# An antibody Fv against a bacterial DUF3870 domain-containing protein

Target sequence: MKEIKTVYFISYAKLPNNTSAGALLDYIGLGLYIDYQSGMIEDVAITLLTDEAKLYLKDLMVGFNLHERPLDELVQRIEFHYHGMSQKAIIVVLKAVYERYCHWKKENPTI

Starting Fv, with each chain numbered sequentially: VH: QVQLVQSGAEVRKPGASVKVSCKASGDFFGDAAISWVRQAPGQGLEWMGGIIPSKGTINYAQAFQGRVTITANESTSTAYMELSSLRSEDTAIYYCARTLRSMNFFAYWGAGTLVTVSS VL: DIQMTQSPSTLSASIGDRVTITCRASEGISSYLAWYQQKPGKAPKLLIYKASWLFSGAPSRFSGSGSGTDFTLTISSLQPDDFATYYCQQYYSYPFTFGGGTKLEIK

All structures and changes in binding described here were predicted by computation, not observed in experiments.

## The heavy-chain loops and their light-chain neighbors

Step 1 combined heavy R101→H with light F55→I and was predicted to bind worse than the starting baseline. In CDR-H3, R101 had formed a salt bridge with target D43, while F55 in CDR-L2 had rested against target M40. Histidine is shorter and mostly uncharged, and isoleucine lacks a ring, so either change could have been responsible. The variant had no reliable pose.

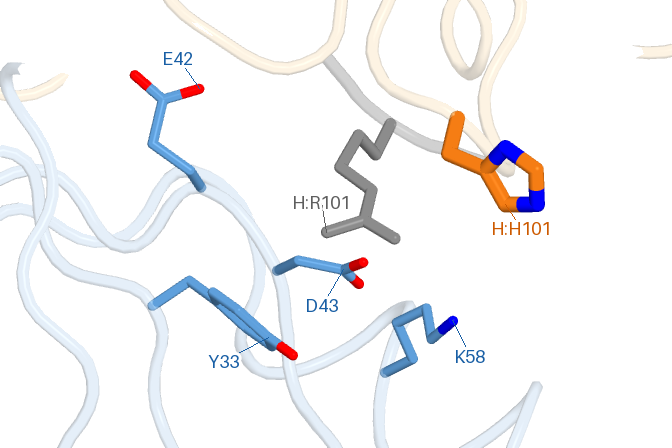
Heavy R101→H laid onto the earlier pose, with the old side chain gray, the new one orange, and target Y33, E42, D43 and K58 blue. The close-ups each come from a single predicted structure, whose polar contacts are dashed; only those that persist from model to model count as bonds in the text.

In step 2, heavy L100→T was predicted to destabilize the complex. This CDR-H3 leucine had covered a hydrophobic patch formed by target M40 and V62. Threonine could not be placed with confidence, but it is probably too small and polar for that surface.

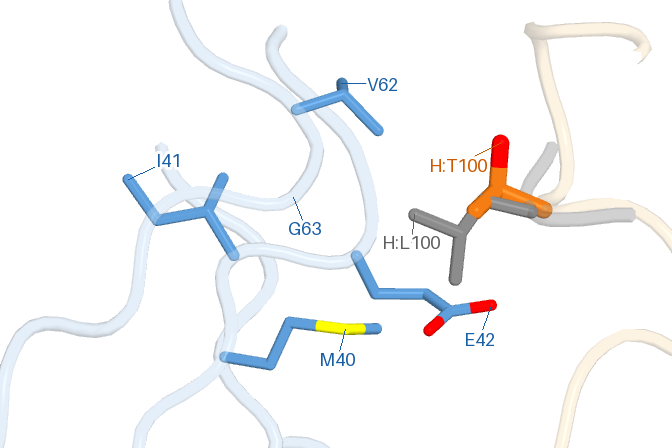
Heavy L100→T near target M40, E42 and V62.

Step 3, heavy F28→L, gave what was expected to be a weaker binder. The CDR-H1 ring had lain against the target strand residues T6 and Y33. No dependable pose emerged, though the result suggested that a smaller aliphatic group could not replace a broad aromatic face.

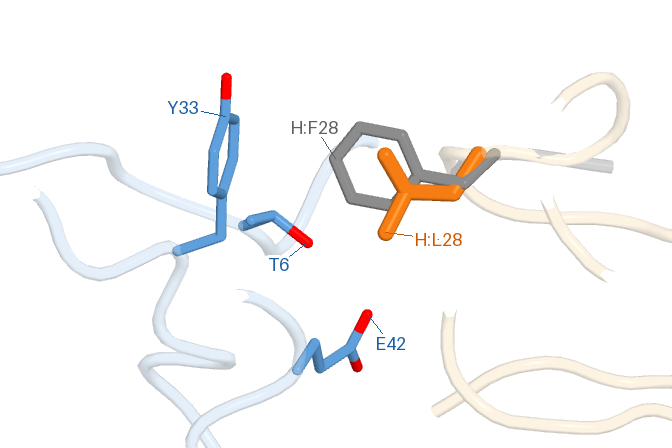
Heavy F28→L beside target T6, Y33 and E42.

Step 4 paired heavy M103→R with light W53→Y and was predicted to bind worse. M103 in CDR-H3 had touched target D59 and V62, and W53 in CDR-L2 had spread across target D59, L60 and R77. Arginine might have fitted poorly, or tyrosine might have covered too little of the helices. With the pose uncertain, neither could be singled out.

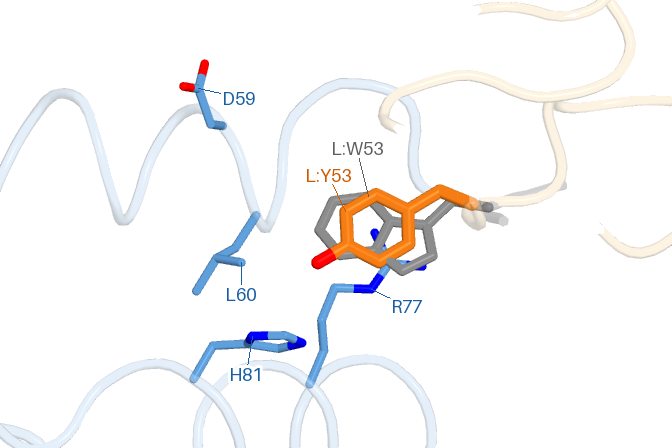
Light W53→Y near target D59, L60, R77 and H81.

Heavy R101→N, alone in step 5, was predicted to destabilize the complex and left its geometry unresolved. Asparagine cannot form arginine's salt bridge with target D43. Like the earlier histidine, it is shorter and lacks a dependable positive charge, which suggested that reach and charge matter here.

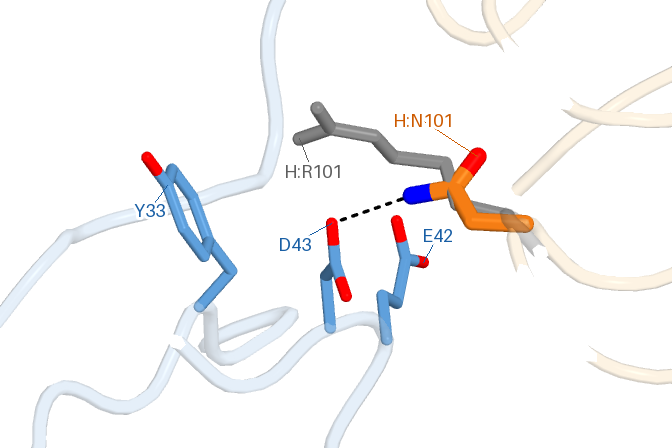
Heavy R101→N with target Y33, E42 and D43.

With heavy L100→F in step 6, the Fv was expected to be a weaker binder, and it had no trustworthy pose. Phenylalanine kept the hydrophobic character that leucine had offered target M40 and V62. Taken with threonine, the result implied that size and shape count as well.

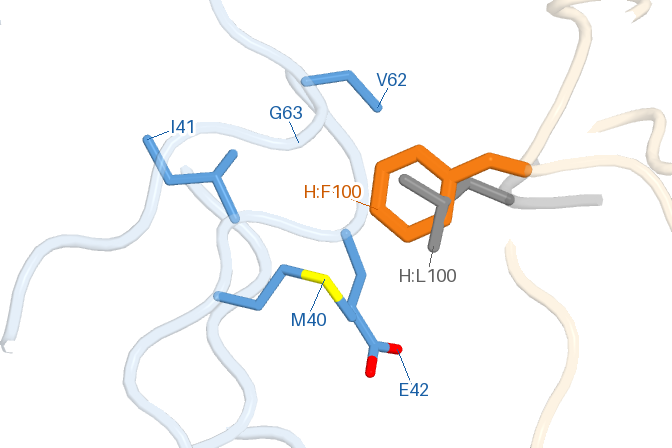
Heavy L100→F near target M40, V62 and G63.

Step 7 introduced heavy S102→N and light Y32→N, a pair predicted to bind worse. S102 in CDR-H3 had only grazed target K58, and Y32 in CDR-L1 had only grazed target D59. The new pose was uncertain, and such faint contacts did not explain the loss.

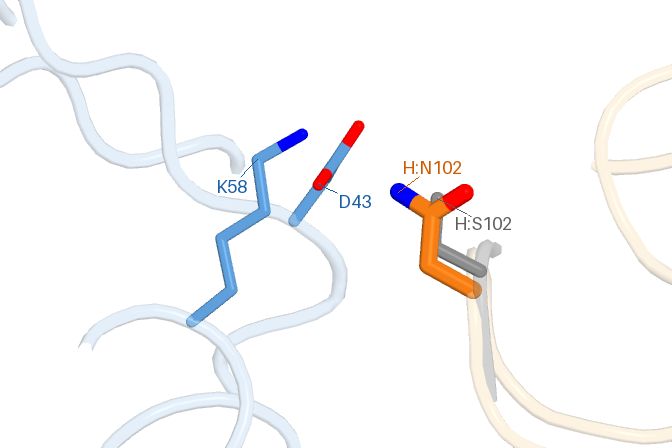
Heavy S102→N beside target D43 and K58.

## Around target K58, D59 and the adjoining loop

In step 8, heavy M103→Q was predicted to stabilize the complex and became the baseline. Methionine had simply leaned on target D59 and V62. Glutamine, similar in length, kept the V62 contact and hydrogen-bonded to the backbone of both residues, where the helix gives way to a loop.

Satisfying those backbone groups apparently outweighed losses elsewhere. Heavy L100 and Y108 no longer lay against target M40, and light Y49 lost its hydrogen bond to the target V62 backbone.

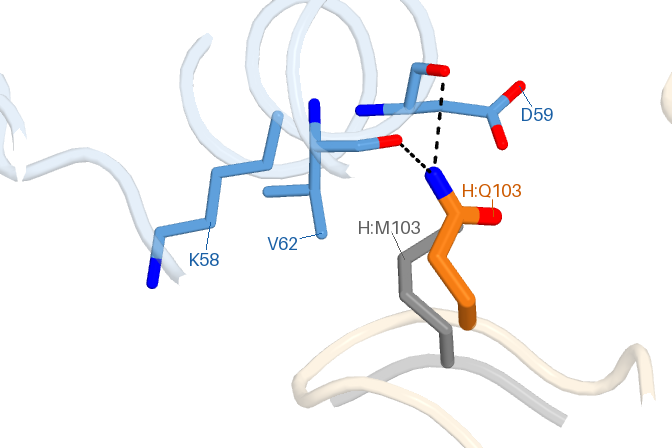
Heavy M103→Q with target K58, D59 and V62.

Step 9, light Y32→R with light S56→H, was predicted to bind far worse. In the new baseline, Y32 had hydrogen-bonded to target D59, and S56 in CDR-L2 to target N65 and E68. Both changes removed a bonding hydroxyl, and histidine may have crowded the target loop. No reliable pose was available to apportion the damage.

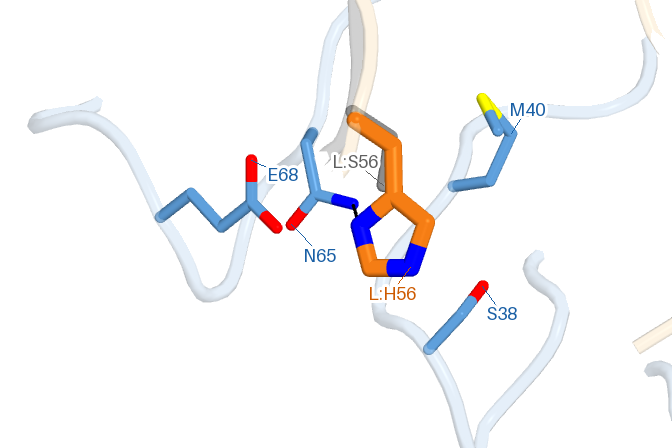
Light S56→H near target M40, N65 and E68.

Light Y49→M in step 10 was predicted to destabilize the complex severely. This framework tyrosine had sat against target G63 and hydrogen-bonded to its backbone and to target R77. Methionine has neither the ring nor the hydroxyl, a plausible reason why the variant found no convincing pose.

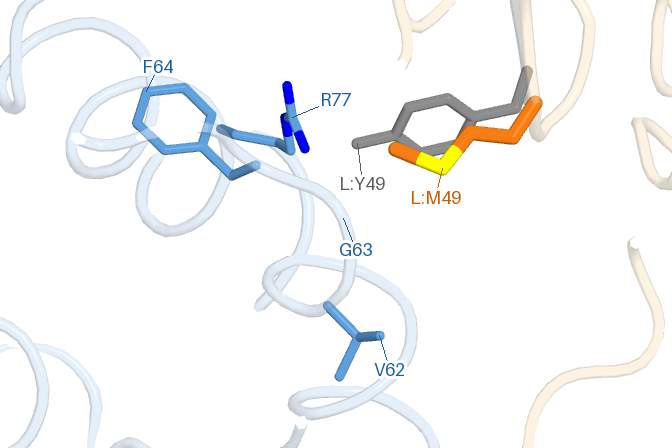
Light Y49→M among target V62, G63, F64 and R77.

Step 11, heavy S102→H, yielded what was expected to be a stronger binder and was carried forward. Serine had by then been resting against target K58. Histidine kept that contact and added a hydrogen bond to target D43, although light Y49 stopped pressing against target G63. The ring probably supplied the reach to link the target's helix and strand. Asparagine had been tried here only with a second change, so it offered no clean comparison.

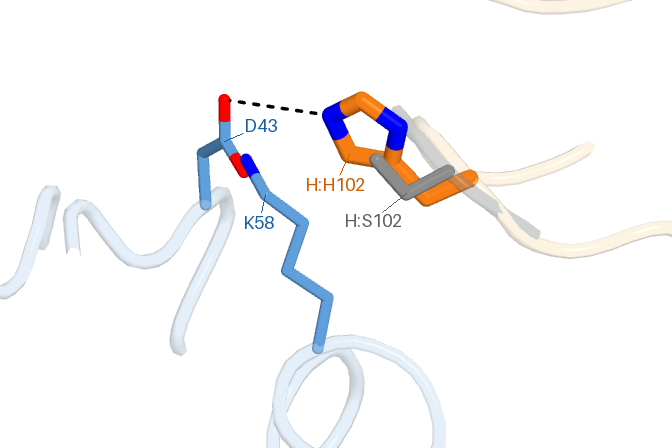
Heavy S102→H with target D43 and K58.

Step 12 combined heavy H102→S with light Y91→D and was predicted to bind much worse, with no credible pose. Serine gave up the hydrogen bond to target D43, while Y91 in CDR-L3 had made no steady target contact. The reversion alone would only have restored the previous baseline, so aspartate probably contributed, perhaps by disturbing the packing between the antibody's loops.

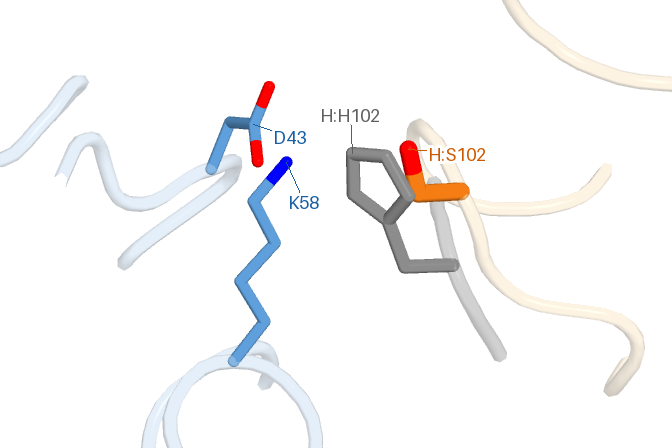
Heavy H102→S beside target D43 and K58.

## CDR-H1, CDR-H3 and the CDR-L2 region

In step 13, heavy D27→Y with heavy Q103→H was predicted to bind about as well, and the baseline stayed. In CDR-H1, D27 had hydrogen-bonded to the target T6 backbone, whereas tyrosine only brushed target K2 and E3. H103 behaved much like glutamine, hydrogen-bonding to target D59 and the V62 backbone while lying against both residues.

Heavy L100 regained target M40, but the hydrogen bonds from light Y32 to target D59 and from light S56 to target E68 were lost. Gains and losses may have canceled.

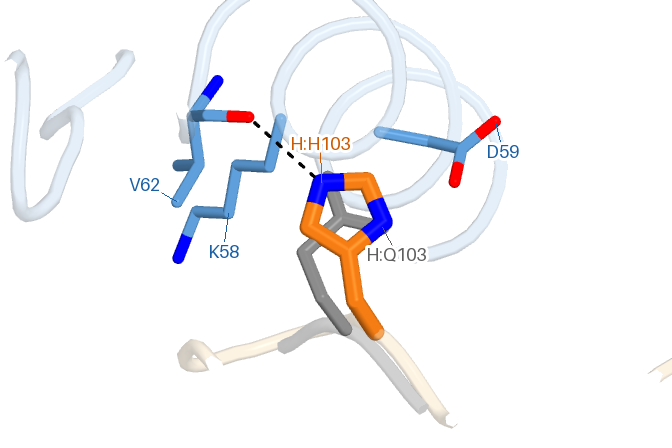
Heavy Q103→H with target K58, D59 and V62.

Step 14 joined light Y49→T to light W53→I, giving what was expected to be a far weaker binder. Y49 had been only lightly touching target V62, G63, F64 and R77, while W53 had covered target L60 and R77. The pose was unresolved, but shrinking both aromatics plausibly left this surface poorly filled. Their separate effects could not be told apart.

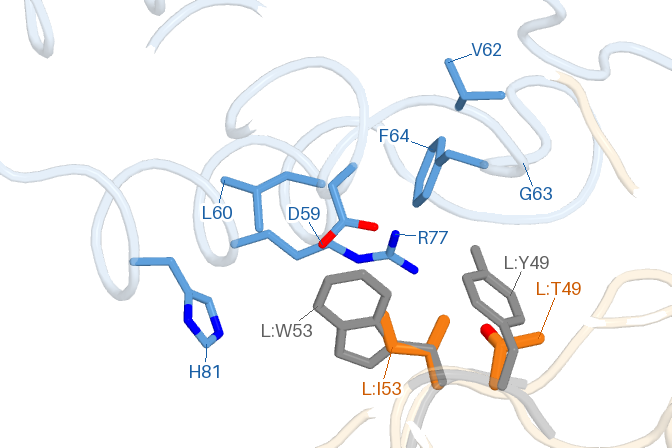
Light W53→I and Y49→T laid onto the earlier pose, near target L60, V62, G63 and R77.

Heavy Q103→E in step 15 was predicted to destabilize the complex greatly, and the variant could not be placed reliably. Glutamine had hydrogen-bonded to the backbone of target D59 and V62. Glutamate has nearly the same shape, but it cannot donate hydrogen bonds and would bring a negative charge close to target D59. Methionine lacks a donor too and had been tolerated, so the charge was the likelier cause of so large a loss.

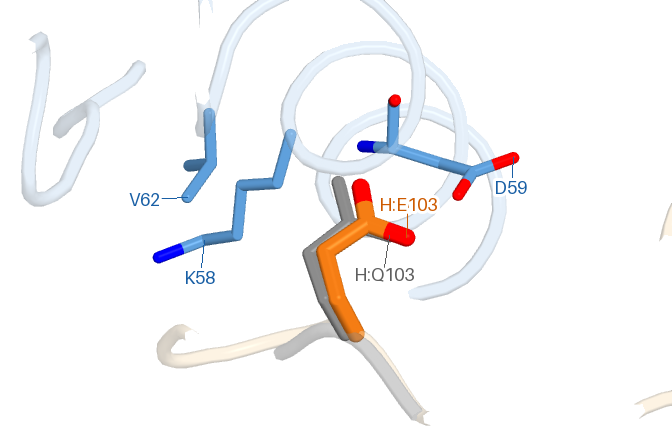
Heavy Q103→E laid onto the earlier pose, with target K58, D59 and V62.

Step 16 made two CDR-L2 changes, light K50→R and L54→Y, which together were predicted to bind better and became the baseline. Arginine preserved lysine's salt bridge with target D59, and tyrosine lay against target R69 as leucine had. Light S56 lost its hydrogen bond to target E68. A broader charged group or an aromatic face against arginine might have helped, but the contacts did not explain the gain, and neither change was tested alone.

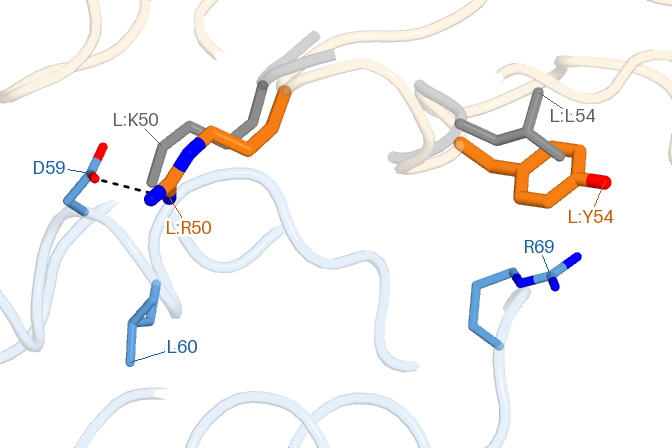
Light K50→R and L54→Y with target D59, L60 and R69.

## The interface as a whole

The best design overall carried heavy M103→Q and S102→H with light K50→R and L54→Y. It was predicted to bind far better than the starting Fv, through a confidently modeled interface.

Its sequence: VH: QVQLVQSGAEVRKPGASVKVSCKASGDFFGDAAISWVRQAPGQGLEWMGGIIPSKGTINYAQAFQGRVTITANESTSTAYMELSSLRSEDTAIYYCARTLRHQNFFAYWGAGTLVTVSS VL: DIQMTQSPSTLSASIGDRVTITCRASEGISSYLAWYQQKPGKAPKLLIYRASWYFSGAPSRFSGSGSGTDFTLTISSLQPDDFATYYCQQYYSYPFTFGGGTKLEIK

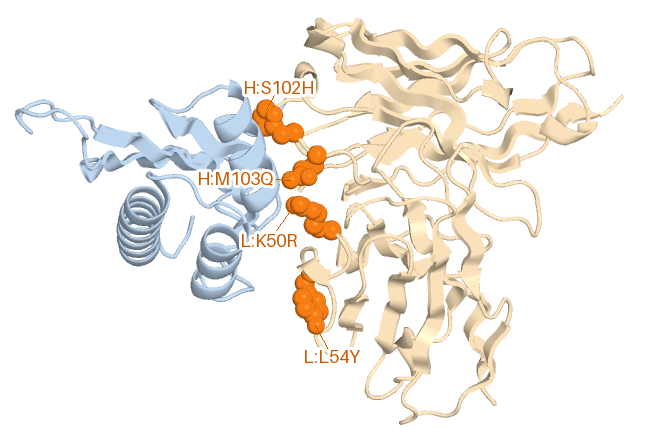
The final complex, with the target pale blue, the Fv pale orange, and side chains that differ from the start as orange spheres.

On the heavy chain, the predictions favored a CDR-H3 with leucine at 100 against target M40 and V62, and a long, positive side chain at 101 for target D43. Histidine suited 102, between target D43 and K58. Position 103 did best with a neutral hydrogen-bond donor facing the target D59 and V62 backbone, namely glutamine or possibly histidine. In CDR-H1, an aromatic ring was favored at 28, against target T6.

On the light chain, they favored tyrosine at 49, beside target G63. The best design also met target D59 with Y32 and a positive charge at 50, and target N65 with the small, polar S56. Its aromatics at 53, 54 and 55 covered target L60 and R77, R69, and M40, respectively. Apart from Y49, these light-chain positions were changed only in pairs, so their individual roles are less certain.

The predictions argued against a negative charge at heavy 103, neutralizing heavy 101, resizing heavy L100, and replacing heavy F28 or light Y49 with nonaromatic residues.